# A nanobody against a cysteine-bearing loop of ribosomal protein uL24

A proline, set in a loop between two cysteines, is the landmark of this site on the bacterial large ribosomal subunit protein uL24. Small polar residues follow it, and hydrophobic and charged side chains lie around it.

Target sequence: MKVKKGDLVKVIAGKDKGKEGKVLRVIPKENKVIVENVRIVKRHQRPTQRLREGGIIEREAPIDASNVMVICPSCNKPTRIGYRFMEEKKVRFCKKCGEIVDKV

Starting nanobody: QVQLQESGGGLVQPGGSLRLSCAASGSLSSLNIMGWYRQVPGKERELVATISDRGVTNFADSARGRFTISRGNAKNTVYLQMNNLKPEDTAVYYCWSRDFAYSGPQTWGQGTQVTVSS

The structures and binding effects described here, however plausible, are computed rather than measured. Numbering is sequential along each chain and follows no antibody scheme. Each design is built on the running best and compared with it.

At the start, binder I33 in CDR1 lies along target P73, S74, C75 and N76. In CDR2, S52 and V56 meet target S74, and R54 reaches the target backbone. In CDR3, W96 rests on target N76, R98 pairs with target E20, and F100 covers target L8, I71, C72, P73 and N76.

## The arginines and the central loop

The first design carries R54->L/R98->Q and is predicted to bind far less readily than the starting nanobody. Beforehand, R54 hydrogen-bonds to the backbone of target I100, while R98 lies against target L8, forms a salt bridge with E20 and hydrogen-bonds to N76. Leucine cannot donate a side-chain hydrogen bond and glutamine has no charge, so either loss may matter. The variant cannot be placed reliably on the target.

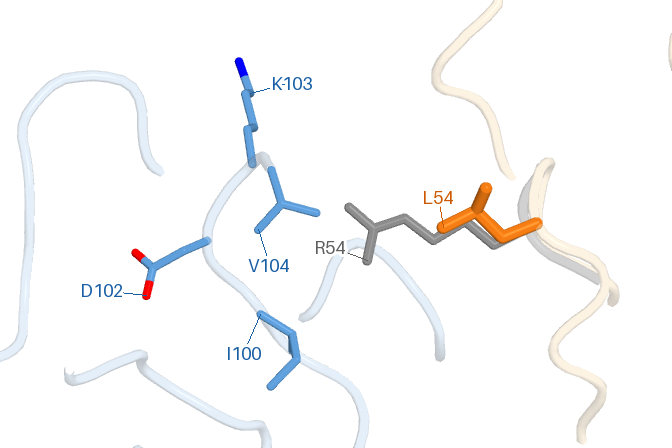
R54->L is laid onto the earlier pose near target I100, D102, K103 and V104, with the old side chain gray, the new one orange and target residues blue. Throughout, dashed lines are the polar contacts of just the one model drawn; the discussion ignores those that don't recur across predictions.

Introduced into the starting binder, I33->H/Q106->Y is a large predicted setback. I33 lines the target's P73 loop, whereas binder Q106 only grazes target E20. A polar imidazole may fit the loop poorly, but the model finds no dependable arrangement in which to check this.

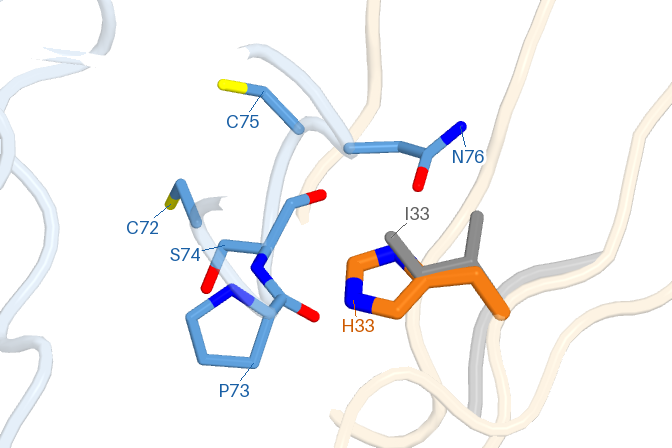
I33->H is overlaid on the earlier pose beside target C72 through N76.

## The charged rim

L31->F/P105->T is worth a look, because it improves predicted binding. L31 hardly reaches target P73 and K103, but F31 settles against both, as suits a broad ring beside a proline and a lysine's hydrocarbon stem. Binder position 105 has no lasting target contact before or after. I33 gives up target C75, and F100 gives up target N76. The new ring is the likelier cause of the gain, though it is not tested alone. Both mutations are carried forward.

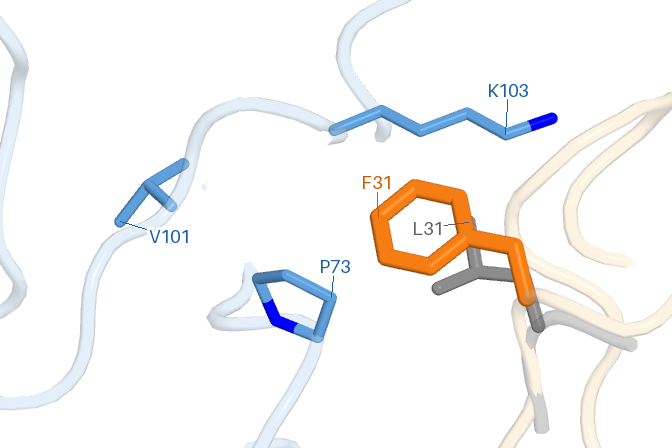
L31->F is shown with target P73, V101 and K103.

With S30->D/V56->K/N58->F in place, modelled binding is stronger than for the running best. D30 forms a salt bridge with target K103, where serine holds no steady contact. K56 loses valine's contact with target S74 but stays against E99 and pairs with its charge. F58 covers target S74, C75 and C97, whereas asparagine only brushes C75 and K77. Complementary charges and a ring against polarizable sulfur could all contribute, and all three mutations join the running best.

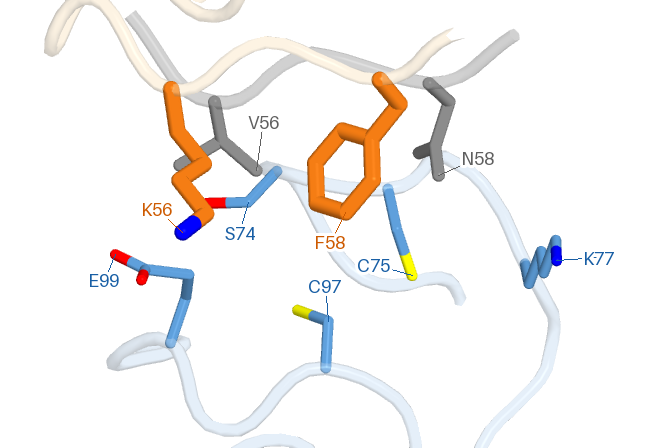
N58->F and V56->K are shown with target S74, C75, K77, C97 and E99.

## CDR2 and the edge of CDR3

Given S52->L/G104->M, the binder is expected to bind far less readily. S52 sits against target S74, but leucine merely skims P73. M104 reaches target L8 and K22, where glycine scarcely meets L8. The binder's framework also engages, with Y37 hydrogen-bonding to target N76 and T50 to the backbone of target S74. Meanwhile CDR1 loses the D30 salt bridge and part of its hold on the loop, which suggests an unfavorable trade.

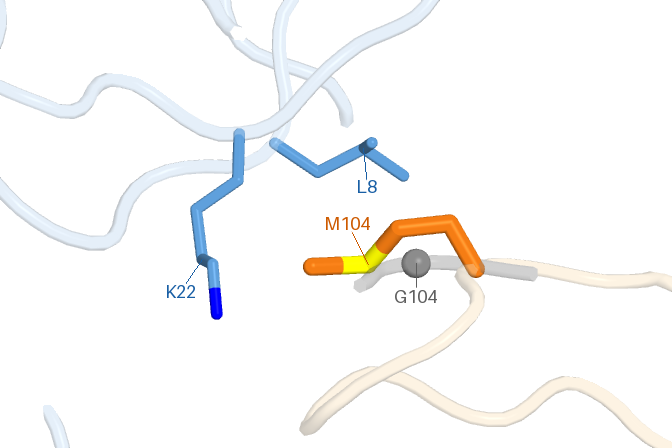
G104->M is shown with target L8 and K22.

Introduced into the running best, R54->Y/G104->V is a large setback for predicted binding. R54 by now hydrogen-bonds to the backbone of target I100 and D102, and tyrosine instead leans on target V104. The binder's new valine finds no steady partner. The framework hydrogen bonds appear again and the D30 salt bridge goes. Arginine's ability to donate to backbone carbonyls is probably missed.

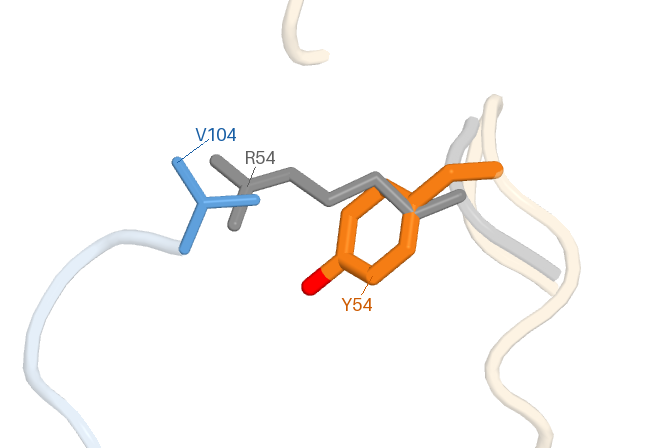
R54->Y is shown near target V104, with the old binder laid onto the new pose.

## Around the proline

I33->L/K56->V/G104->A deserves a look, because it impairs computed binding. L33 keeps isoleucine's contacts with target P73, S74 and N76, and A104 meets target E20. V56 still touches target E99 but cannot pair with its charge, and R54 loses its bond to target I100. These polar losses offer a readier explanation than the exchange of isomers at position 33.

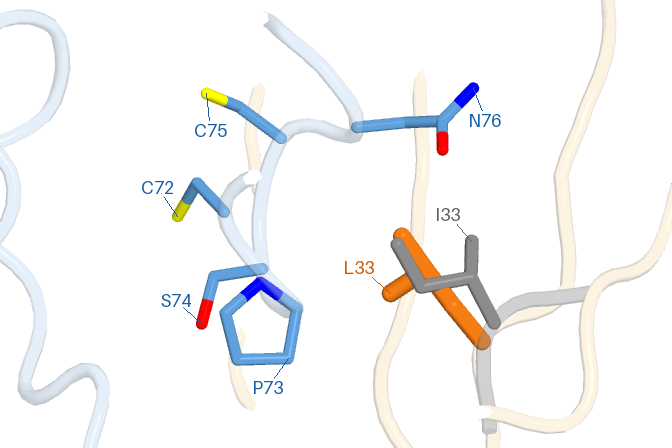
I33->L is shown against target C72 through N76.

With N32->R/I33->P/G104->R in place, predicted binding is weaker than for the running best. R32 loses asparagine's faint contact with target P73, and P33 keeps target P73 and S74 but lets go of N76. R104 hydrogen-bonds to the backbone of target G6 and lies on L8 and K22, bringing like charges together. That repulsion, the reduced cover of the loop and the loss of the K56 salt bridge may each count.

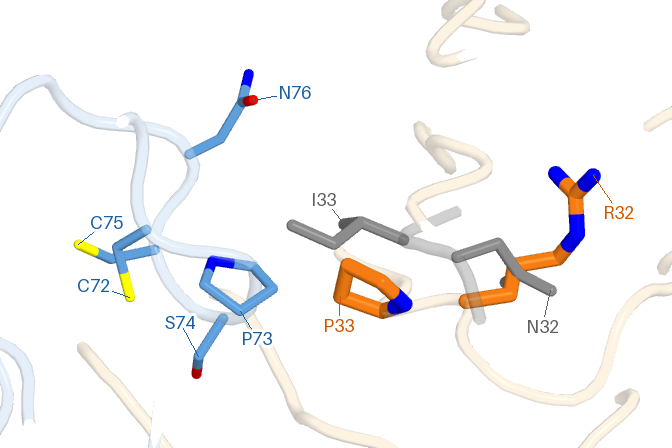
I33->P and N32->R are shown with target C72 through N76.

Carrying R54->V/F100->W, the binder is predicted to bind far less readily. Valine forfeits arginine's backbone bonds and only grazes target K103. W100 retains target L8 and P73 and makes a backbone hydrogen bond with K22, but loses the contacts that phenylalanine has with target I71 and C72. The indole may be too large for this patch, although its effect cannot be separated from the loss of R54.

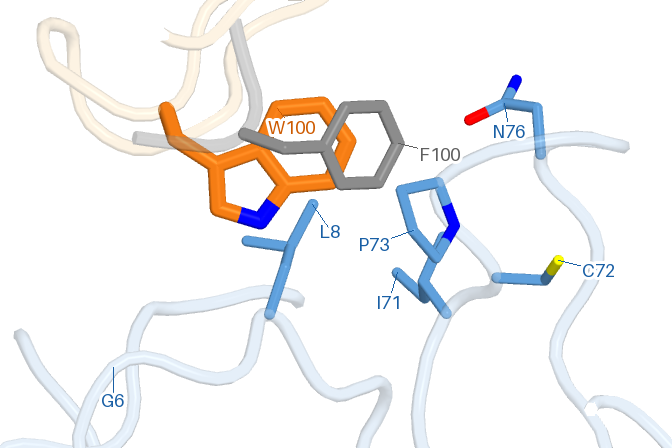
F100->W is shown among target G6, L8, I71, C72, P73 and N76.

Introduced together, I33->L/K56->H/G104->A is a setback for modelled binding. Leucine again preserves the loop contacts, and alanine now rests on target L8. Histidine, mostly uncharged at neutral pH, touches target E99 without a salt bridge, and R54 again releases target I100. The resemblance to the design with L33 and V56 suggests that touching E99 is no substitute for pairing with it, though the shared mutations could also be responsible.

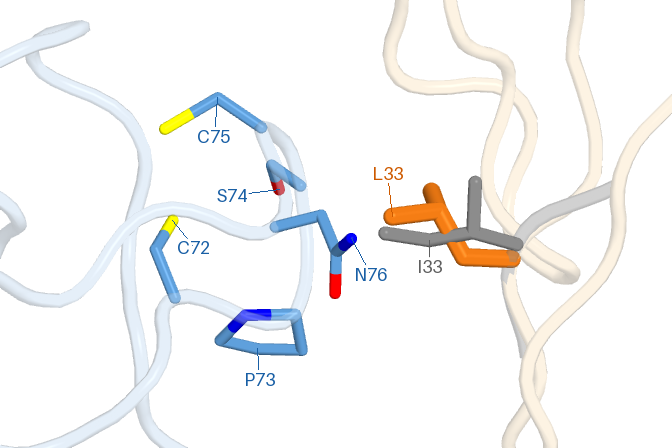
I33->L is shown beside target C72, P73, S74, C75 and N76.

N32->A/S52->R is worth examining, because it leaves predicted binding about where it is. Alanine sheds only a marginal contact with target P73. R52 goes beyond serine's contact with target S74, hydrogen-bonding to it, lying on P73 and bonding to the backbone of I100 and D102. However, R54 loses target I100, and I33 loses target S74 and N76. The new arginine seems largely to take over its neighbors' work, and the running best is unchanged.

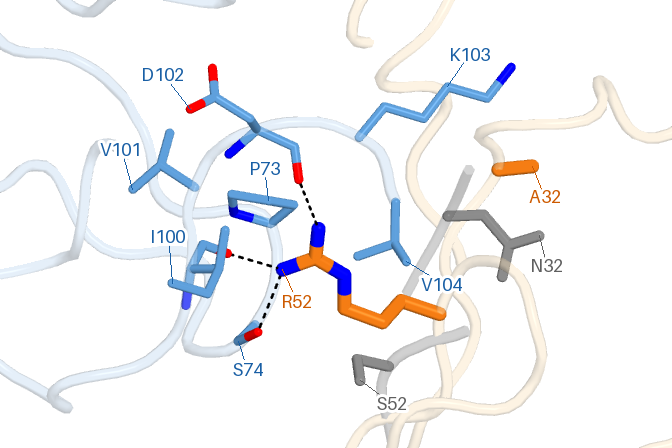
S52->R and N32->A are shown with target P73, S74 and I100 through V104.

## The flanks of the loop

With F31->Y/K56->N/S103->R in place, computed binding is much weaker than for the running best. Y31 keeps target P73 but loses K103, and N56 touches target E99 without the ion pair. Binder R103 forms a salt bridge with target E36, where serine only skims L8 and K22. The new bridge apparently fails to repay what is lost at positions 31 and 56.

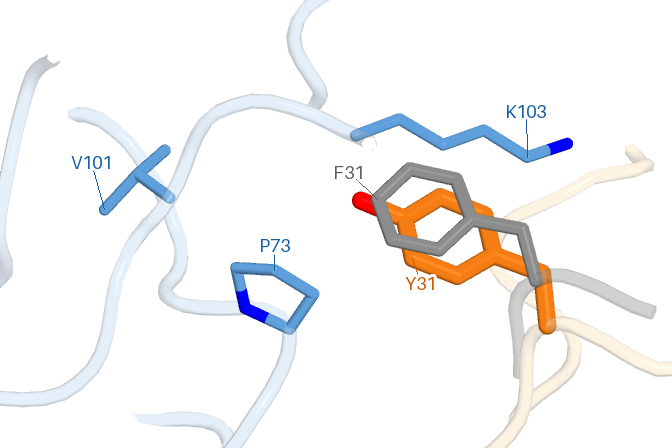
F31->Y is shown with target P73, V101 and K103.

Given W96->K/S103->E, the binder is expected to bind far less readily. Lysine removes the aromatic surface that rests on target N76, and glutamate may bring a negative charge near target E36. Both explanations are tentative, since no trustworthy bound structure emerges.

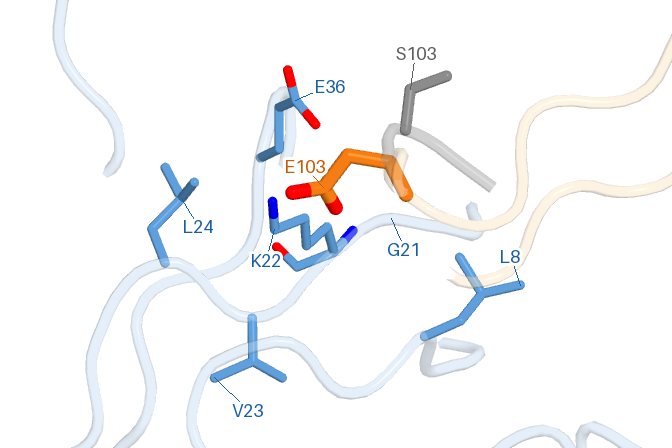
S103->E is laid onto the earlier pose near target L8, K22, L24 and E36.

Introduced into this binder, K56->H/R98->T is a severe predicted setback. It removes the positive partners of target E99 and E20, and threonine is probably too short to span target L8 and N76 as R98 does. As in the other design lacking R98, the binder's placement is uncertain.

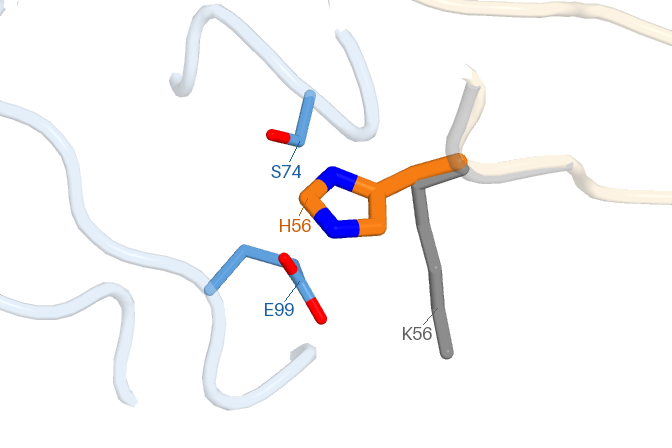
K56->H is overlaid on the earlier pose beside target S74 and E99.

F31->N/K56->V merits a look, because it greatly impairs modelled binding. N31 keeps target K103 but leaves P73, and V56 meets target E99 without a charge. The D30 salt bridge and the bond from R54 to target I100 also disappear, so the ring and the lysine may help hold nearby contacts in register.

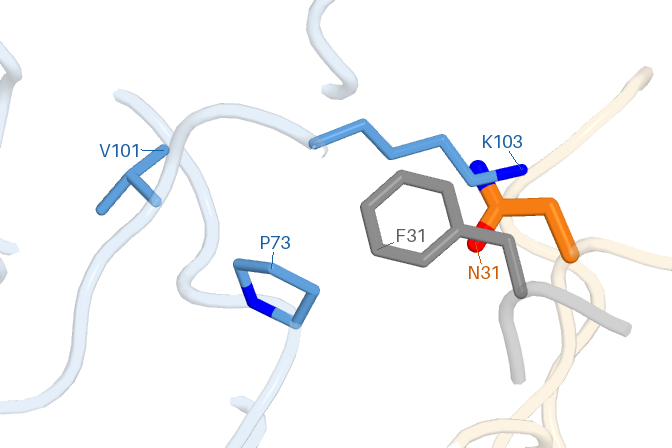
F31->N is shown with target P73, V101 and K103.

## The tip of CDR3

With F100->Y/Y102->K in place, predicted binding is much weaker than for the running best. Y100 keeps target L8 and P73 but, like tryptophan, loses I71 and C72. K102 lacks even tyrosine's slight contact with target K22. The whole binder shifts, and CDR1 loses contacts with target K103, P73 and S74. The added hydroxyl may be hard to accommodate, and the lysine may be repelled by target K22.

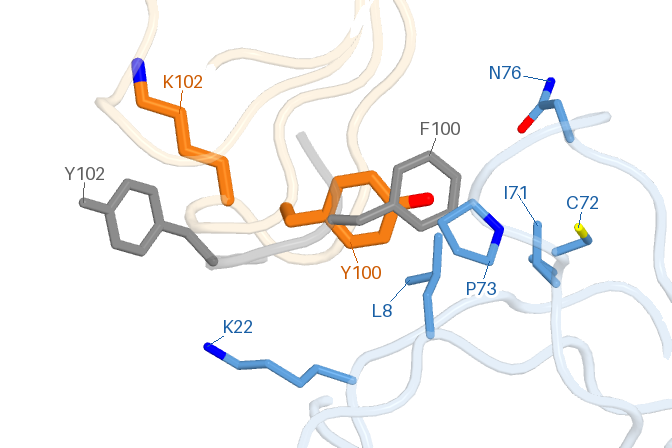
F100->Y and Y102->K are shown with target L8, K22, I71, C72, P73 and N76.

Carrying A101->G/Y102->G, the binder is predicted to bind more readily. Position 101 only brushes target K22 before and after, but G102 makes a backbone hydrogen bond with that lysine, which tyrosine hardly touches. Glycine's flexibility and lack of bulk plausibly let the main chain approach. Both mutations are kept.

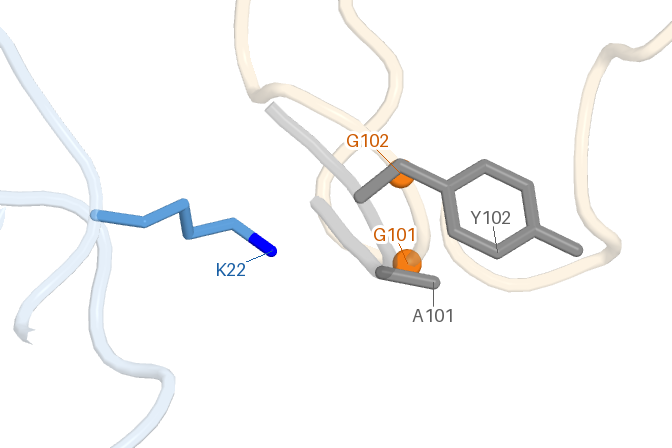
Y102->G and A101->G are shown with target K22.

## The interface as a whole

The best design overall combines S30->D/L31->F/V56->K/N58->F/A101->G/Y102->G/P105->T. It is modelled with a confident interface and is predicted to bind far better than the starting nanobody.

Final sequence: QVQLQESGGGLVQPGGSLRLSCAASGSLSDFNIMGWYRQVPGKERELVATISDRGKTFFADSARGRFTISRGNAKNTVYLQMNNLKPEDTAVYYCWSRDFGGSGTQTWGQGTQVTVSS

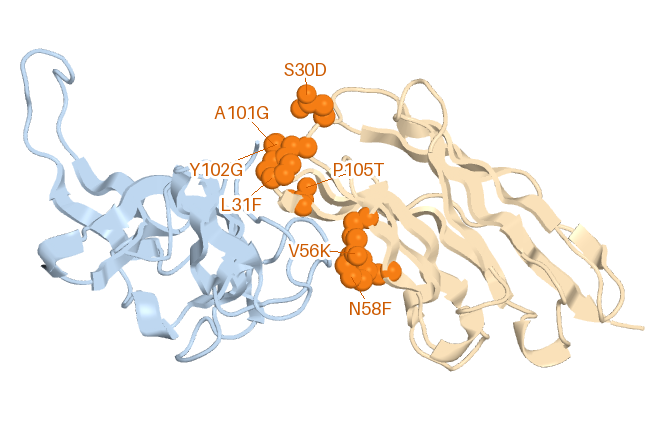
The final complex is shown with the target pale blue, the binder pale orange and the side chains that differ from the start as orange spheres.

The predictions favor a binder that surrounds the target's P73 loop with nonpolar side chains: phenylalanine at 31, 58 and 100, isoleucine at 33 and tryptophan at 96. Around these they favor matched charges, with D30 facing target K103, K56 facing target E99 and R98 facing target E20. Arginine at 54 supplies donors for the backbone of target I100 and D102, and glycines at 101 and 102 appear to suit a main-chain approach to target K22.

Because every mutation is tested in company, the preferences of single positions remain inferences. The predictions disfavor designs that remove R54, K56 or R98, put larger or more polar residues in place of F31 or F100, or replace I33, W96 or G104. Extra contacts alone are a poor guide: the framework hydrogen bonds from Y37 and T50 appear repeatedly, always alongside losses in the CDRs and never with a gain in predicted binding.